The target is a DUF3558 domain-containing protein from Nonomuraea.

Target sequence: MTSTFPPLQDTPEVCDLLSASLTSRLAPKSESEPGVAKDGYGAKRKDCRWDQKGYHMKNGYNQSRSISLKVNVWPDNDSARDDAESMWRSMRDQSGQTKGDPYFTEHGEIREVGDLGDGAYAIYNEHTERRTAMAWILVVRGNTTIDIHFHGTDNKGREILSDKNSRPVPEKELLQGAEEIARETLKNLTG

Starting binder: NDKKEKLLEIIEEIEDVYGLDDDEDRRAFKDEILKNIQEVEEEYGGDDDDDFKLIISALKFLASFGYNKFIVEEYVSQIKELLE

In silico complex, binder last:
Amino acid sequence: MTSTFPPLQDTPEVCDLLSASLTSRLAPKSESEPGVAKDGYGAKRKDCRWDQKGYHMKNGYNQSRSISLKVNVWPDNDSARDDAESMWRSMRDQSGQTKGDPYFTEHGEIREVGDLGDGAYAIYNEHTERRTAMAWILVVRGNTTIDIHFHGTDNKGREILSDKNSRPVPEKELLQGAEEIARETLKNLTG
Amino acid sequence: NDKKEKLLEIIEEIEDVYGLDDDEDRRAFKDEILKNIQEVEEEYGGDDDDDFKLIISALKFLASFGYNKFIVEEYVSQIKELLE
């Protein structure tokens, strides 16, 4: 694979890749938690999570959001591409299904995200009964894969085991947020 | 009661998995934990017990191992309230 992105030699400080301005807007009242650095499958891997520490009242809903950002640095561009193709194949296998198990009940259509690294695809997953949703975006950039989950829950009351008066987070909101996370990550990665 | 005890065991297993440091390690337990939930569902699912059905649904949801700590804690707390 040919790329204009300079290769990375090691994982960055992943929690530093997103500004407080972005994370406070997408996951209000969240705190960053760096993951343990790992070596696996020939990649150096590190992640960060921004988990909301409680509900945030917005538009009549108690909302909760979380961000998961993983950066995998591979020995070469071909290895990163292979990882991305594997993950994108998984997204394609899910795409458009309206029945999985009863707790992942809706899968959106896989979509390419243009002008993002050397390639990117995203999918929206919804658990309609639990009013939760997740945007998953996977980006390849040179010898690096960037794996993003942006999770959301909107609850109208405190009874979260039933879906009374709650709603799924809209696909547009989660996919737009995940794309913002991806673009800021790429902006802040340096070779 | 036997049903309650088995559900509490599954809750404990789920909590233990969420305690792992890496989310890929957590997700590797999905099939095993889901199988344990399904076995309890098959054994007691013939009962006309709305709380049981709701608890099983919630446990299956948690067994994807992809949710944040706040959501997991809220679900576990409310499941335990239904078991009391």

Nothing here has been measured: all structures and outcomes are computed predictions.

Could N68R weaken the interaction, given that the binder's loop residue N68 rests against target D51 and S66? Yes, it is predicted to. The candidate cannot be placed reliably on the target. Arginine might seem a natural partner for D51, but it may be too bulky here, or too near target R49.

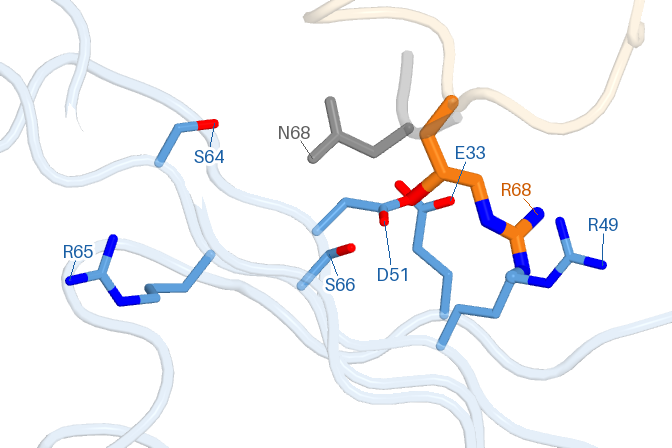
N68R near target R49, D51 and S66, with the old side chain gray, the new one orange and target residues blue. These views use one predicted model apiece and draw its polar contacts as dashes; the text goes by what most predictions agree on, which may be fewer bonds.

Does K69R+F70M improve affinity? In binder helix 4, K69 grazes target D51, while F70 lies against target K53, G54 and Y55. No, predicted affinity drops, and the binding arrangement becomes uncertain. Losing a flat ring against that loop may be responsible, though neither substitution is tested alone.

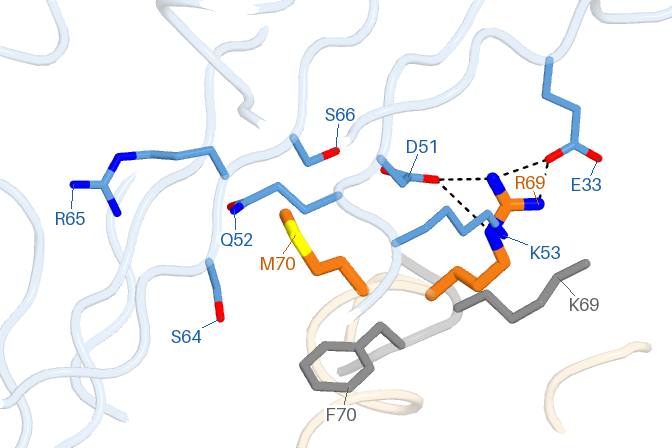
K69R+F70M near target D51, Q52 and K53.

Would D23A+E74I be a step backward? Binder D23 forms a salt bridge with target K70 but sits near the like-charged D47, and binder E74 touches target I160. Yes, modelled binding worsens. No dependable complex emerges; perhaps the salt bridge is worth more than the relief from repulsion.

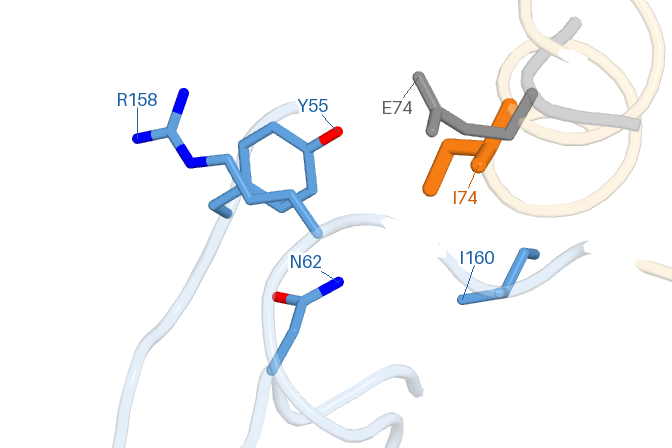
E74I near target Y55, R158 and I160.

Could K60N+Y75H loosen the binder's hold? Its K60 brushes target Y103, and its Y75 lies against target R130, I160 and L161. Yes, weaker binding is expected. The placement is unresolved, but a smaller, more polar histidine may cover that largely hydrophobic patch poorly.

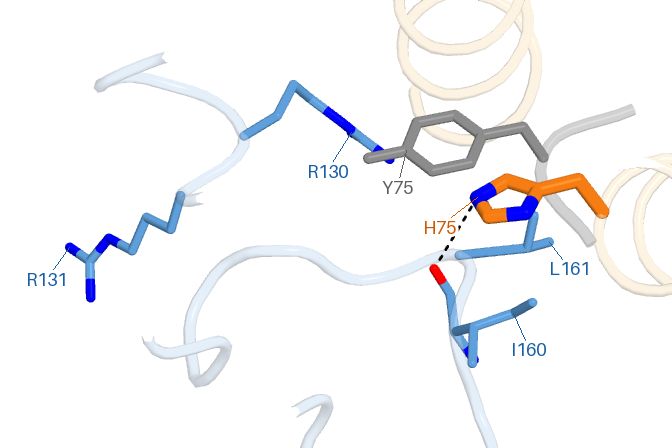
Y75H near target R130, I160 and L161.

Can you tell whether S57E+F61E improves affinity? In binder helix 3, S57 hydrogen-bonds to target R130, and F61 nestles against target H127, R130 and T132. Computed affinity falls, with no convincing fit. Acids near an arginine look attractive, but they probably cannot replace the ring's packing.

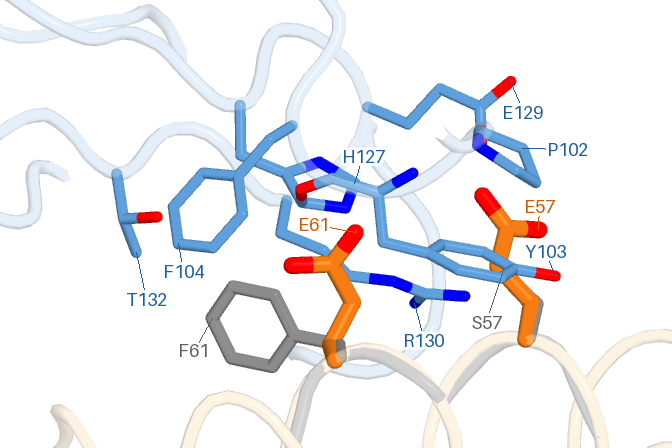
S57E+F61E, laid onto the earlier pose, near target H127, R130 and T132.

Would A58V+N68P set the binder back? Its A58 lightly touches target R130 and L161, and N68, again, meets target D51 and S66. No, the prediction is a large step forward, and this candidate replaces the starting design as the incumbent. Both new residues keep the old contacts, so these do not explain the gain. Proline may stiffen the loop in a useful shape, or valine may fill space better.

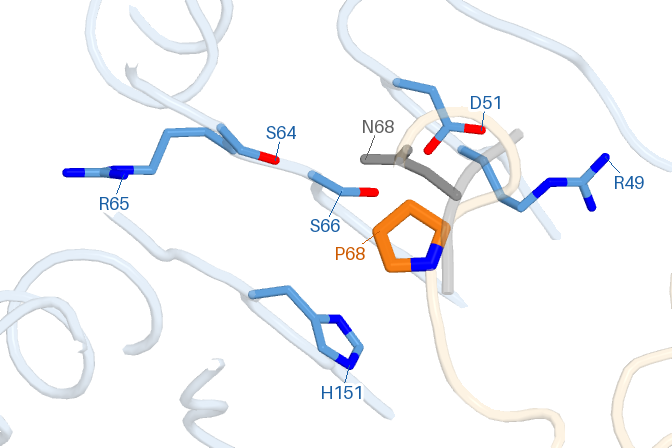
N68P near target D51 and S66.

Could F65W+G66D weaken the interaction? In the same binder loop, F65 has no stable target contact, while the G66 backbone hydrogen-bonds to target H151. Unlikely; binding is predicted to strengthen, and both substitutions join the incumbent. W65 hydrogen-bonds to target T105 and settles against N125, E126, H127, T132, A133 and M134. Binder D66 keeps the backbone bond and adds a salt bridge to target R49. Either could help: the broad indole covers the target's strands, while the acid meets a complementary charge.

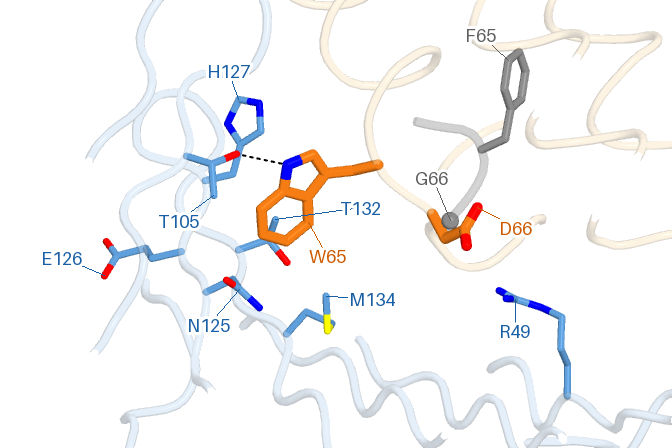
F65W+G66D near target R49, T105, H127 and M134, with the old binder laid onto the new pose.

Does S64D+E74G raise affinity? Binder S64 skims target P102, Y103 and H127, and binder E74 now only grazes target Y55 and I160. No, predicted affinity drops sharply. The binder shifts: D64 has no lasting contact, G74 brushes target R49 and D51, and binder L34 and L54 lose target Y103 and L161, respectively. Glycine may destabilize helix 4, and aspartate may suit its ring-lined surroundings poorly.

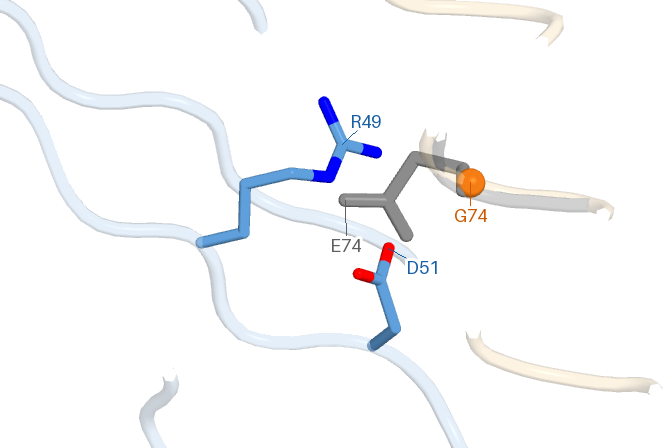
E74G near target R49 and D51, with the old binder laid onto the new pose.

Would D66V+I71V be a step backward, when binder D66 engages target R49 and H151, and binder I71 leans on target S64? Yes, computed binding worsens. V66 retains the backbone bond but loses the salt bridge, and the shorter V71 only just reaches target Y55 and S64. Either loss could account for the decline.

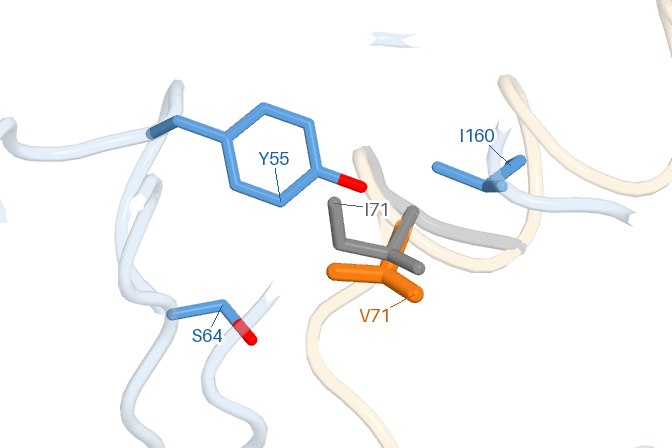
I71V near target Y55, S64 and I160.

Could F61K+F70Y weaken binding? Binder F61 still sits against target H127, R130 and T132, and binder F70 against target G54 and Y55. Yes, the predicted loss is large, and no reliable complex forms. Lysine removes a ring and brings positive charge toward R130, a plausible cause, although tyrosine's added hydroxyl cannot be excluded.

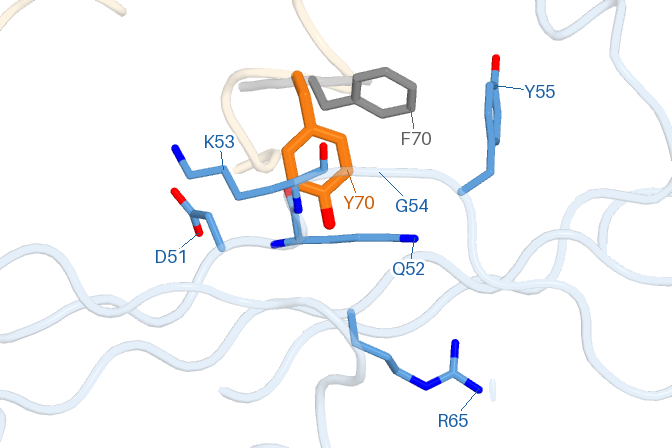
F70Y, laid onto the earlier pose, near target K53, G54 and Y55.

Would you say K69R+I79R improves affinity? Binder K69 makes glancing contact with target D51, and binder I79 presses on target L161. No, modelled affinity falls steeply. The binder moves, R69 only skims target R49 and D51, R79 finds no stable partner, and binder D22 loses its salt bridge to target K38. A charged side chain is probably a poor match for L161.

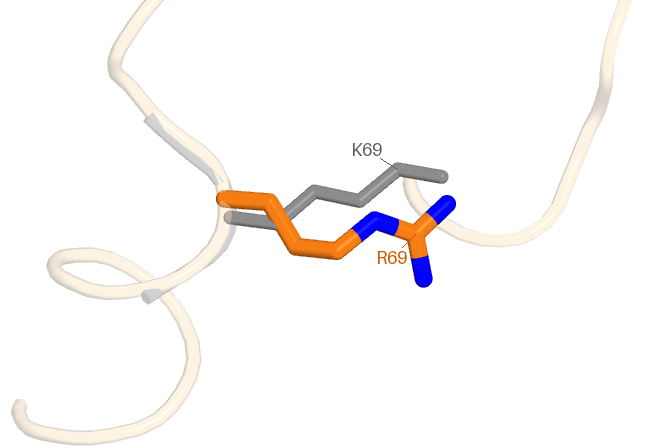
K69R, with the old binder laid onto the new pose.

Would F70E+L82V cost ground, with binder F70 resting on target G54 and Y55, and binder L82 on target L161? Yes, predicted binding is far worse, and the placement is uncertain. Trading a ring for a charge and shortening a leucine may strip hydrophobic contact from both ends of helix 4.

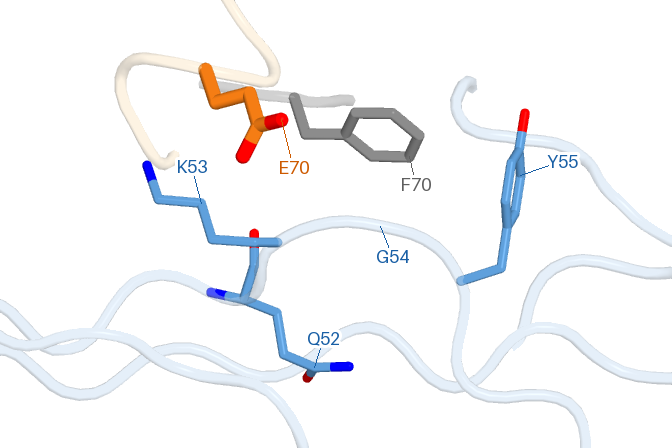
F70E near target Q52, K53, G54 and Y55.

Could L54K weaken the interaction, since binder L54 also touches target L161? Unlikely; binding is expected to stay similar, and the incumbent stands. K54 makes no persistent target contact, which suggests that this particular contact with L161 is dispensable.

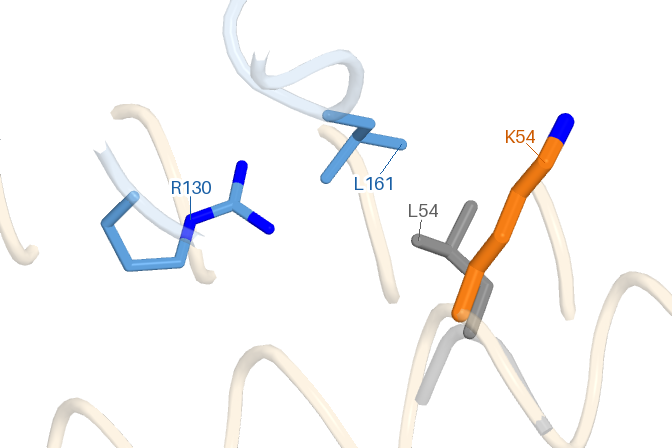
L54K near target R130 and L161.

Does R27L+Y75A improve affinity? Binder R27 sits near the like-charged target K70, while binder Y75 covers target R130, I160 and L161. No, predicted affinity is steady, so neither substitution is kept. L27 leaves the interface and A75 merely grazes I160 and L161, but binder V58 now packs against L161, and binder E74 hydrogen-bonds to target Y55. These gains and reduced repulsion may offset the missing ring.

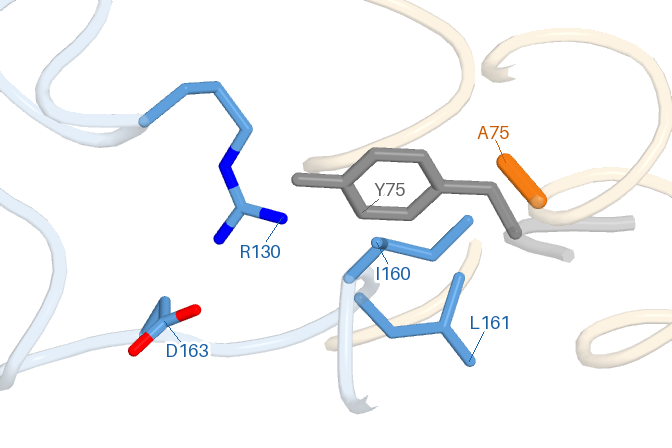
Y75A near target R130, I160 and L161.

Would Q78W+L82W be a step backward, given that binder Q78 and L82 both lie against target L161? Yes, a large one in the prediction. No trustworthy arrangement appears. Two tryptophans a helical turn apart may be more than this target loop can accommodate.

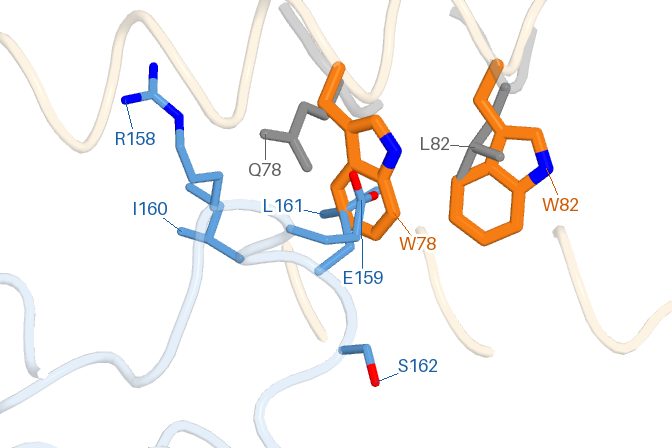
Q78W+L82W, laid onto the earlier pose, near target R158, I160 and L161.

Could I71M weaken binding where binder I71 meets target S64? Unlikely; the computed interaction strengthens, and this becomes the incumbent. M71 keeps that contact and also reaches target I160, while binder S64 settles against target Y103. A longer, unbranched side chain seems to span the gap better.

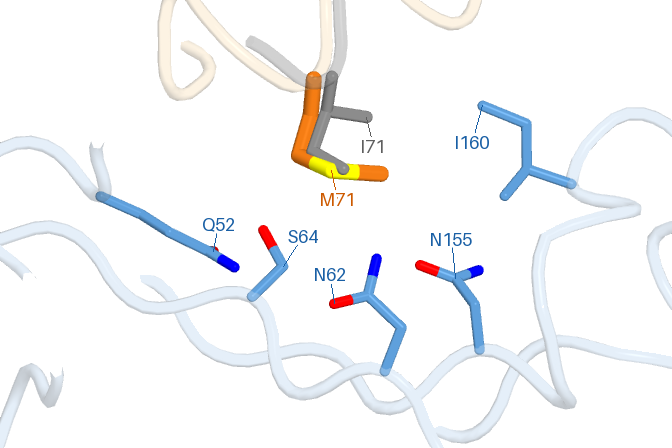
I71M near target S64 and I160.

Can you tell whether E24D+Y67Q improves affinity? Binder E24 forms a salt bridge with target K38, and binder Y67 rests on target T132. Predicted affinity rises, and both substitutions are kept. D24 pairs with both target K38 and R45, while Q67 lightly touches target R49, D51 and T132. The added salt bridge may outweigh the loss of binder D66's bond to target H151 and binder M71's contact with target I160, but neither substitution is isolated.

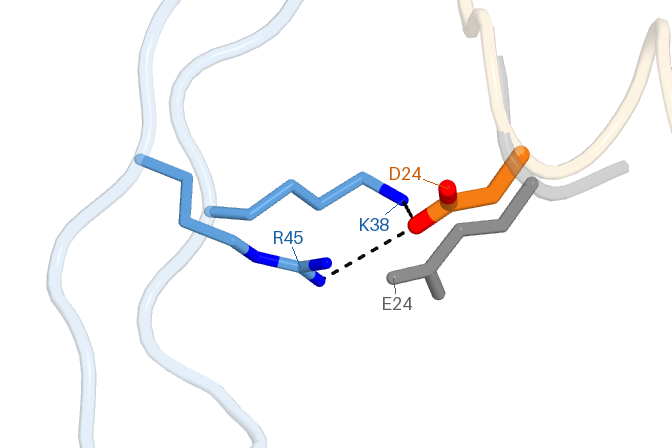
E24D near target K38 and R45.

The best design overall carries E24D+A58V+F65W+G66D+Y67Q+N68P+I71M. It is predicted to bind far better than the starting design, through a confidently modelled interface.

Its sequence: NDKKEKLLEIIEEIEDVYGLDDDDDRRAFKDEILKNIQEVEEEYGGDDDDDFKLIISVLKFLASWDQPKFMVEEYVSQIKELLE

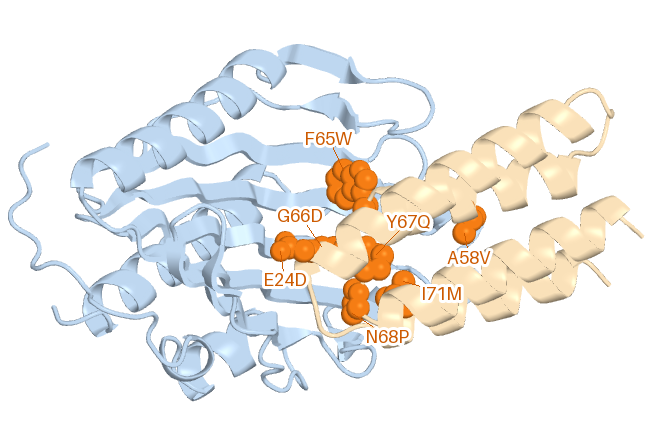
The final complex, with the target pale blue, the binder pale orange and side chains that differ from the start as orange spheres.

What, then, does this target want? The predictions favor aromatic binder residues at the center: F61 and W65 around target H127 and T132, and F70 against the target loop from Q52 to Y55. They favor methionine at binder position 71, the only gain traced to a single substitution, and V58 together with P68. Acids at binder positions 22, 23, 24 and 66 complement target K38, K70, R45 and R49. Around target I160 and L161, the favored arrangement keeps binder Q78 and the medium-sized hydrophobic I79 and L82, while binder positions 54 and 67 appear more forgiving, as does 75 in some combinations.

The predictions discourage charges at binder positions 61, 70 and 79, arginine at 68, glycine within helix 4 and paired tryptophans at 78 and 82. Apart from arginine at 68, those warnings come from combined substitutions, so each position's share remains an inference.